The starting design is a 119-residue nanobody that sits against a mostly helical surface on the Toprim domain of recombination protein RecR from Treponema pallidum. All structures and binding outcomes here are computer predictions, not measurements.

Target sequence: GIICVVERAQDVEMMAGVGEYRGLFHVLGGVIAPLEGVGPDQLRIAALLKRLQESSVREVILALNPTVEGDTTALYVQKILANFPVIVTRLASGIP

Starting nanobody: QLQLVESGGGLVQPGGSLRLSCEASGFTFSDYEMGWYRQAPGKQRELVAFIYIVGVTIYADSVKGRFTISRDNAKNTVYLQMNSLRPEDTAIYYCAADYFLSPPPNLYWGKGTPVTVSS

Backbone model:
Amino acid sequence: GIICVVERAQDVEMMAGVGEYRGLFHVLGGVIAPLEGVGPDQLRIAALLKRLQESSVREVILALNPTVEGDTTALYVQKILANFPVIVTRLASGIP
Amino acid sequence: QLQLVESGGGLVQPGGSLRLSCEASGFTFSDYEMGWYRQAPGKQRELVAFIYIVGVTIYADSVKGRFTISRDNAKNTVYLQMNSLRPEDTAIYYCAADYFLSPPPNLYWGKGTPVTVSS
């Protein structure tokens, strides 16, 4: 199975409509922003990891925006998922 | 200065239990992901258990169901509860710390605490 990770709930509609993705989604609820006091514990990252531990998901797609905060979030998630038996892919921005 | 001090190792019979502790100092403990690794003579150091700052834990297959990692951020301490110990668990056990935003591999290591499981 495949899970597509997005920052906000509204990104689900973008991916499902324009991107034509019909699989599962995981909404983080934001991005890591250390200068604003937003760390990984304030995002739904723990829930993502638990979901992967309890499922047969083999691929994670990171649909995070190409901002400083989105890049930071993607790097952290990629780092922690390296210890999980999943393939991680990050989408380029600019989905038409 | 980052320091990691392990304790709780020793000699134990097969089937017994030990609780390892690792007290950390010199850094903001809650920003570090923590783990336990072990190295038996003549073997490579291997991951035993790891706990992320978000609280999720992972374990080597060989210890699942027998070992439990936990952390107490108020005490700057990470623990490894080891139950149903077997002779193959004999090793030096090392505490490790990893800043959550550092690129891997960038682990800081303790000096280790020896564990011997023997009848």
């Amino acid at each position: 199975g495949i899970i597509c990770v997005v920052e906000r709930a509204q990104d689900v509609e973008m991916m499902a409509g324009v991107g034509e993705y019909r699989g599962l989604f995981h909404v983080l609820g934001g991005v890591i922003a250390p200068l604003e006091g937003v760390g990984p514990d304030q995002l739904r990252i723990a829930a993502l990891l638990k979901r992967l531990q309890e499922s047969s998901v083999r691929e994670v797609i990171l649909a995070l925006n190409p901002t400083v905060e989105g890049d930071t979030t993607a790097l952290y998630v990629q780092k922690i998922l390296a210890n999980f038996p999943v393939i991680v892919t990050r989408l380029a921005s600019g989905i038409p | 200065q980052l320091q990691l001090v392990e304790s709780g190792g020793g000699l134990v019979q097969p089937g017994g239990s030990l609780r390892l502790s690792c007290e950390a100092s010199g850094f903001t403990f809650s920003d570090y992901e923590m783990g336990w690794y072990r190295q038996a003579p003549g073997k490579q150091r291997e991951l035993v258990a790891f706990i992320y700052i978000v609280g999720v834990t992972i374990y080597a297959d060989s210890v699942k169901g027998r070992f439990t990692i936990s952390r107490d951020n108020a005490k700057n301490t990470v623990y490894l509860q080891m139950n149903s110990l077997r002779p193959e668990d004999t090793a030096i056990y090392y505490c490790a710390a990893d800043y959550f935003l550092s690129p891997p591999p960038n682990l800081y290591w303790g000096k280790g605490t020896p564990v011997t499981v023997s009848s």

Residues are numbered sequentially along each chain, not by an antibody scheme. Of the nanobody's three binding loops, CDR1 reaches target Tyr76, CDR2 covers a largely nonpolar patch including target Pro40, Ala46, Leu49, Ile80 and Phe84, and CDR3 gathers around target Lys79.

Problem: The first round changes phenylalanine 100 to glycine in CDR3. How does the design fare?

Solution: It is predicted to bind more weakly. Binder Phe100 rests against target Pro40 and Tyr76, while its backbone hydrogen-bonds to Lys79. Glycine removes the ring and adds flexibility, either of which could explain why the variant has no reliable placement.

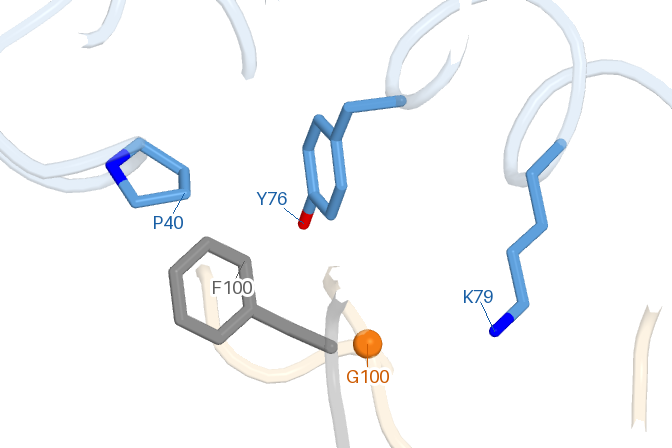
Phenylalanine 100 (gray) to glycine (orange), with target Pro40, Tyr76 and Lys79 in blue. Throughout, dashed lines are the polar contacts of just the one model drawn; some don't hold up in repeat predictions, and the text doesn't count them.

Problem: What follows from changing tyrosine 52 to glutamate in CDR2?

Solution: The modelled interface deteriorates. Binder Tyr52 lies against target Leu49, Ile80 and Phe84, and hydrogen-bonds to Asn83 and the Ile80 backbone. Glutamate's contacts are uncertain, but a charge probably suits this oily patch poorly.

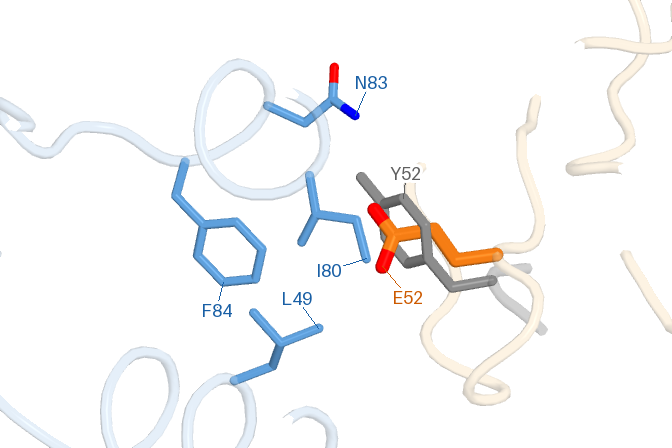
Tyrosine 52 to glutamate, beside target Leu49, Ile80, Asn83 and Phe84.

Problem: How does the starting design respond to changing proline 105 to leucine in CDR3?

Solution: It becomes a better predicted binder, and the variant is now the current lead. Neither residue touches the target consistently, so contacts do not explain the gain. Releasing proline's backbone constraint may let the loop settle differently.

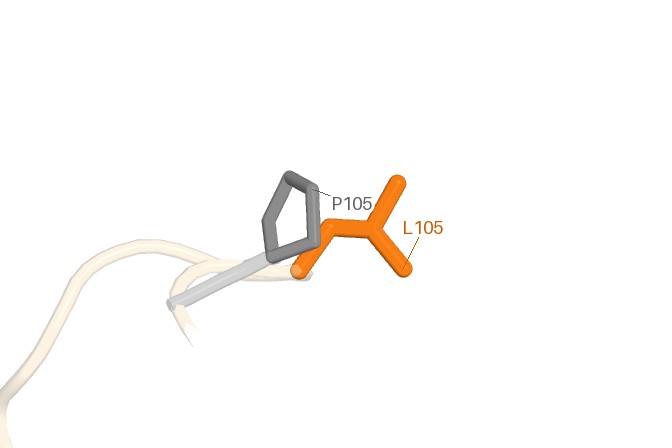
Proline 105 to leucine, with no target residue near enough to draw.

Problem: With Leu105 carried forward, what comes of changing aspartate 98 to glutamate in CDR3?

Solution: Predicted binding is far weaker. Binder Asp98 forms a salt bridge with target Lys79, whereas the variant cannot be placed with confidence. Glutamate keeps the charge but is one carbon longer, suggesting that reach matters here.

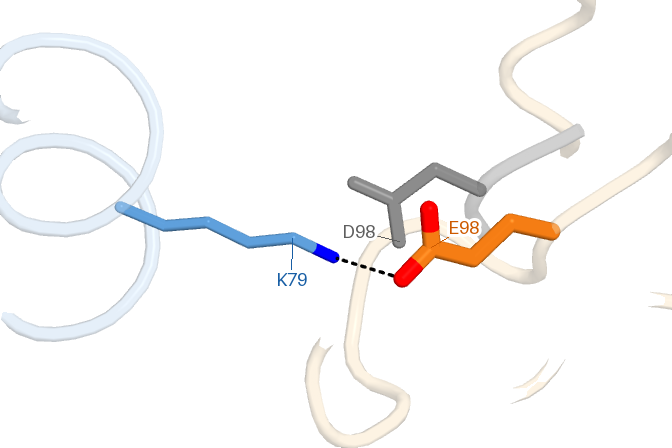
Aspartate 98 to glutamate, with target Lys79.

Problem: In CDR1, what is the effect of changing glutamate 33 to leucine?

Solution: The modelled interface deteriorates sharply. Binder Glu33 both touches target Tyr76 and hydrogen-bonds to it. Leucine's side chain cannot make that bond, which may be why no dependable pose emerges.

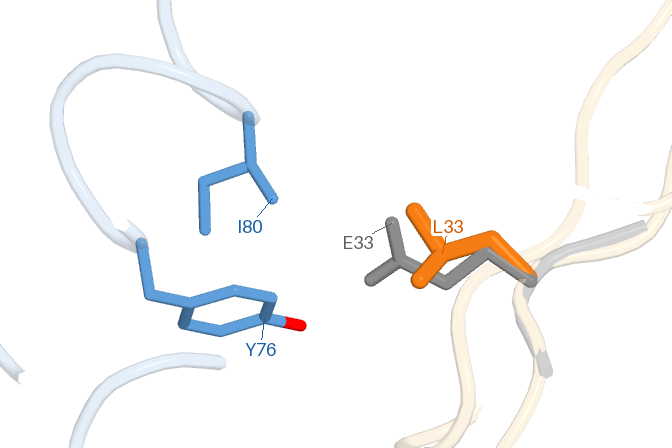
Glutamate 33 to leucine, overlaid on the earlier design's pose, with target Tyr76 and Ile80.

Problem: This round changes valine 54 to isoleucine in CDR2. What happens?

Solution: The variant is a poorer predicted binder. Binder Val54 nestles against target Pro40 and Ala46. Isoleucine is also nonpolar, but its extra carbon may crowd the site, although the new arrangement is too uncertain to confirm this.

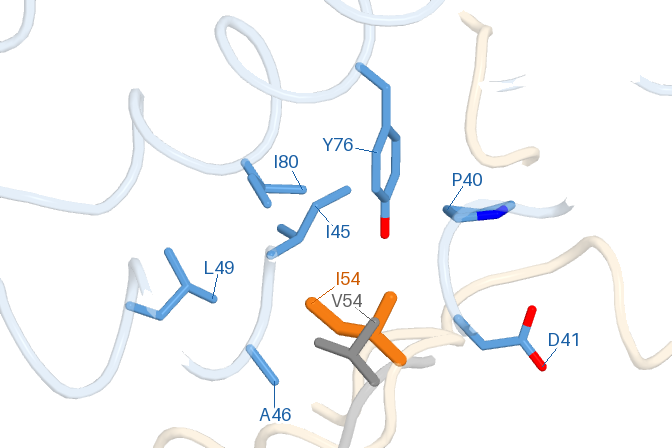
Valine 54 to isoleucine, among target residues including Pro40, Ile45 and Ala46.

Problem: How does changing tyrosine 52 to phenylalanine affect the current lead?

Solution: The design is predicted to bind more weakly. Without the hydroxyl, both hydrogen bonds disappear and the ring touches only target Ile80. Binder Val56, Thr57 and Ile58 also lose their respective contacts with target Lys50, Gln53 and Phe84. Together with the glutamate result, this suggests that ring and hydroxyl jointly seat CDR2.

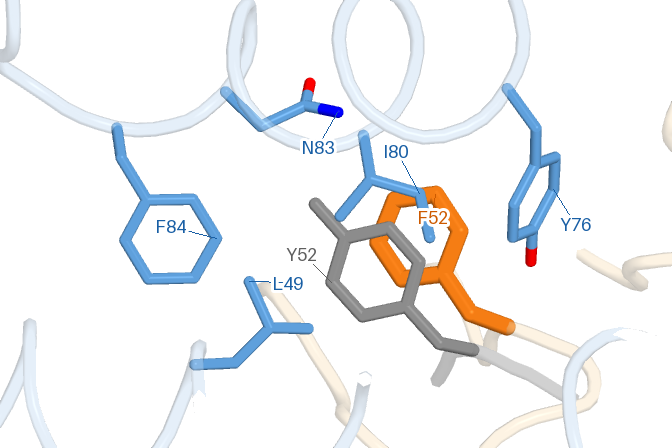
Tyrosine 52 to phenylalanine, with target Leu49, Tyr76, Ile80, Asn83 and Phe84.

Problem: Further along CDR2, what does changing isoleucine 58 to valine do?

Solution: It gives a far poorer predicted binder. Binder Ile58 leans on target Asn83 and Phe84. The variant's position is unresolved, but valine, one carbon smaller, may fall short of that surface.

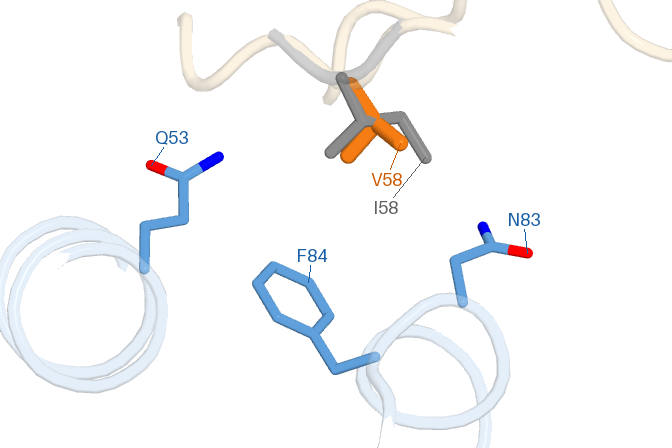
Isoleucine 58 to valine, superimposed on the earlier design's pose, with target Gln53, Asn83 and Phe84.

Problem: What about changing isoleucine 58 to threonine?

Solution: Predicted binding again weakens greatly, with no trustworthy pose. Threonine is about valine's size and more polar. Both results suggest that the surface at target Asn83 and Phe84 needs isoleucine's longer nonpolar reach.

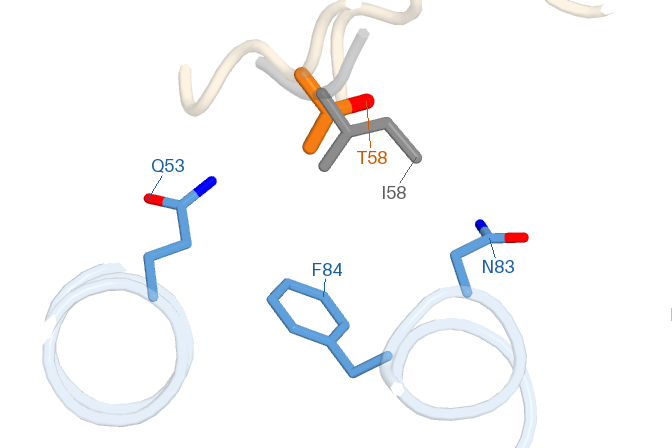
Isoleucine 58 to threonine, near target Gln53, Asn83 and Phe84.

Problem: In CDR3, what results from changing serine 102 to phenylalanine?

Solution: The modelled interface improves, making this the current lead. Serine's side chain had come to hydrogen-bond with target Lys79; phenylalanine gives up that bond but keeps the one from the backbone. Binder Leu101, Pro103 and Leu105 gain contacts with target Pro34, Leu75 and Lys79, respectively. The ring may therefore act indirectly, by reshaping the loop.

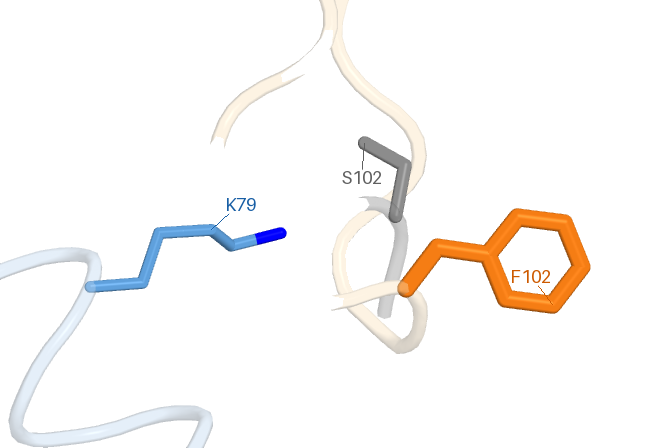
Serine 102 to phenylalanine, beside target Lys79.

Problem: With Phe102 and Leu105 in place, how does changing phenylalanine 100 to tryptophan turn out?

Solution: Weaker binding is predicted. Tryptophan keeps the contacts with target Pro40, Tyr76 and Lys79 and adds Ile32, but binder Leu101 parts from target Pro34. The larger ring may gain its contact at its neighbor's expense.

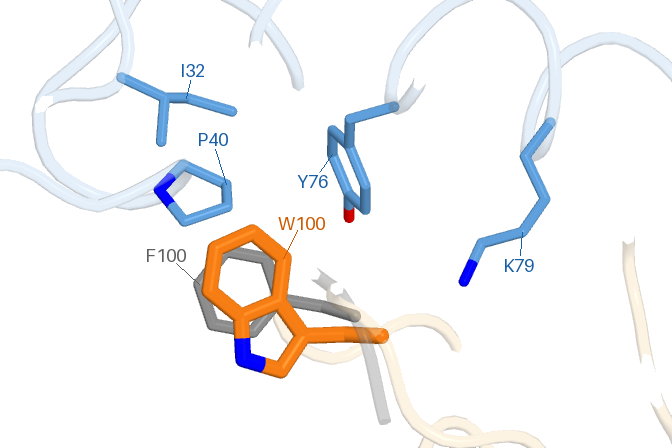
Phenylalanine 100 to tryptophan, with target Ile32, Pro40, Tyr76 and Lys79.

Problem: Another round changes proline 104 to valine in CDR3. What is the outcome?

Solution: The variant is predicted to bind more tightly and becomes the current lead. Both residues only graze target Lys79, while binder Pro103 and Leu105 lose their contacts with target Leu75 and Lys79. The contacts do not account for the gain; a more favorable loop shape is one possibility.

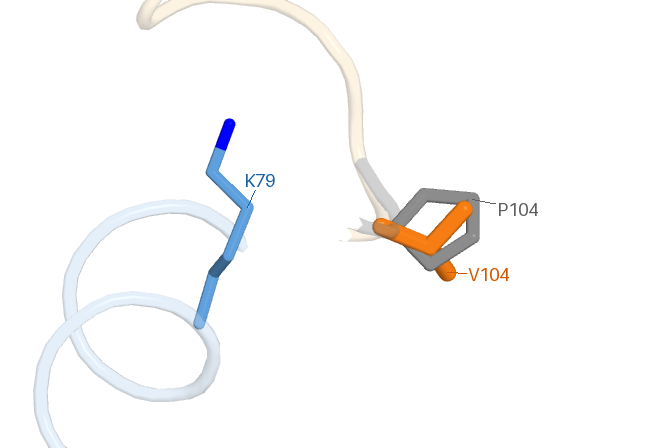
Proline 104 to valine, near target Lys79.

Problem: Back in CDR2, what follows from changing valine 56 to tyrosine?

Solution: The modelled interface deteriorates greatly. Valine fits against target Ala46, Leu49 and Lys50, whereas tyrosine meets Leu49 and Phe84. Binder Tyr52 and Ile58 both lose touch with target Phe84, and binder Thr57 loses its backbone hydrogen bond to target Gln53. The bulky ring appears to displace its neighbors.

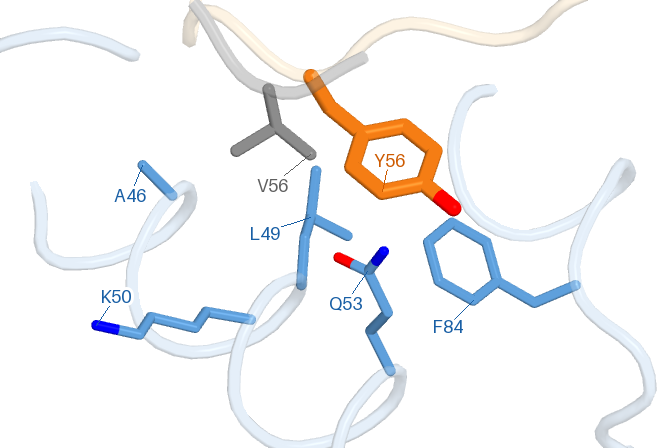
Valine 56 to tyrosine, with target Ala46, Leu49, Lys50, Gln53 and Phe84.

Problem: How does the substitution of valine 54 to leucine compare with the current lead?

Solution: It makes a much poorer predicted binder. Binder Val54 by now touches target Ile45 as well as Pro40 and Ala46, while the leucine variant finds no convincing placement. As with isoleucine, the likely difficulty is extra bulk in a tight space.

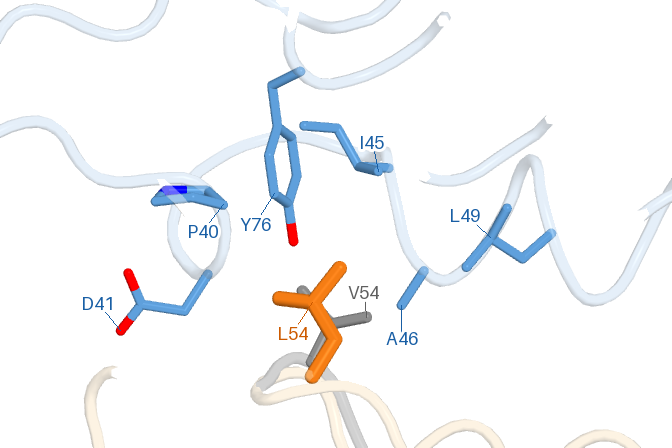
Valine 54 to leucine, among target residues including Pro40, Ile45 and Ala46.

Problem: What does changing phenylalanine 100 to tyrosine do?

Solution: Predicted binding is essentially unchanged, and the current lead keeps Phe100. Tyrosine preserves the contacts with target Pro40, Tyr76 and Lys79 and also reaches Ile32. A single aromatic ring seems sufficient, since neither variant that reaches target Ile32 comes out ahead.

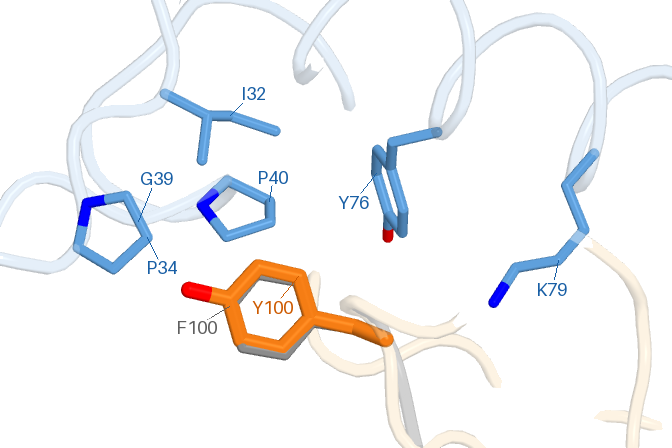
Phenylalanine 100 to tyrosine, with target residues including Ile32, Pro40, Tyr76 and Lys79.

Problem: What is the effect of changing valine 104 to glutamine in CDR3?

Solution: The design is predicted to bind far more weakly. Binder Val104 merely brushes target Lys79, and glutamine's contacts cannot be assigned reliably, so the cause is unclear. The loop may prefer a compact nonpolar residue here, as both proline and valine are.

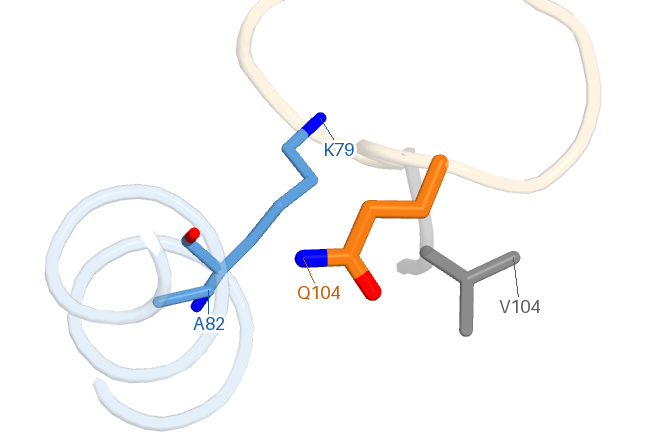
Valine 104 to glutamine, overlaid on the earlier design's pose, with target Lys79 and Ala82.

The best design overall carries three CDR3 substitutions: serine 102 to phenylalanine, proline 104 to valine and proline 105 to leucine. It is a far better predicted binder than the start, and its interface is modelled with moderate confidence.

Final nanobody: QLQLVESGGGLVQPGGSLRLSCEASGFTFSDYEMGWYRQAPGKQRELVAFIYIVGVTIYADSVKGRFTISRDNAKNTVYLQMNSLRPEDTAIYYCAADYFLFPVLNLYWGKGTPVTVSS

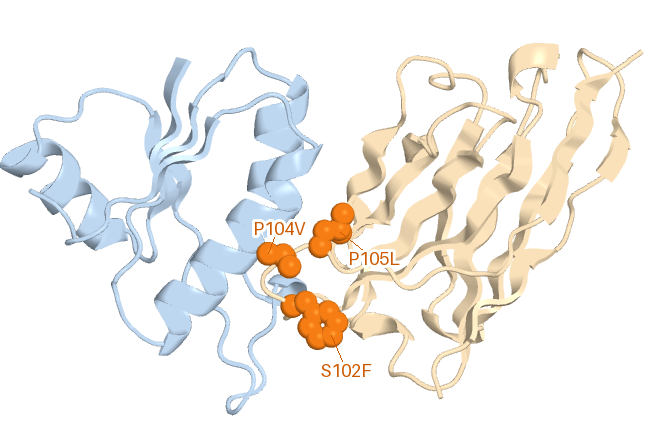
The whole final complex, with the target pale blue, the binder pale orange and the substituted side chains as orange spheres.

Against this target, the predictions favor a closely fitted CDR2. Binder Tyr52 supplies a ring and a hydroxyl for the patch around target Leu49, Ile80, Asn83 and Phe84. Beside it, small nonpolar valines suit positions 54 and 56, and the longer isoleucine suits 58. The predictions also favor keeping binder Glu33 for its hydrogen bond to target Tyr76, the short acidic Asp98 for target Lys79, and phenylalanine or tyrosine at 100 against target Pro40 and Tyr76.

They disfavor enlarging binder residues 54 or 56, shortening 58, lengthening 98, removing the polar group at 33 or 52, and placing glycine or tryptophan at 100 or glutamine at 104. The predicted gains come from nonpolar Phe102, Val104 and Leu105, whose side chains make little direct contact and may instead shape how CDR3 meets the target.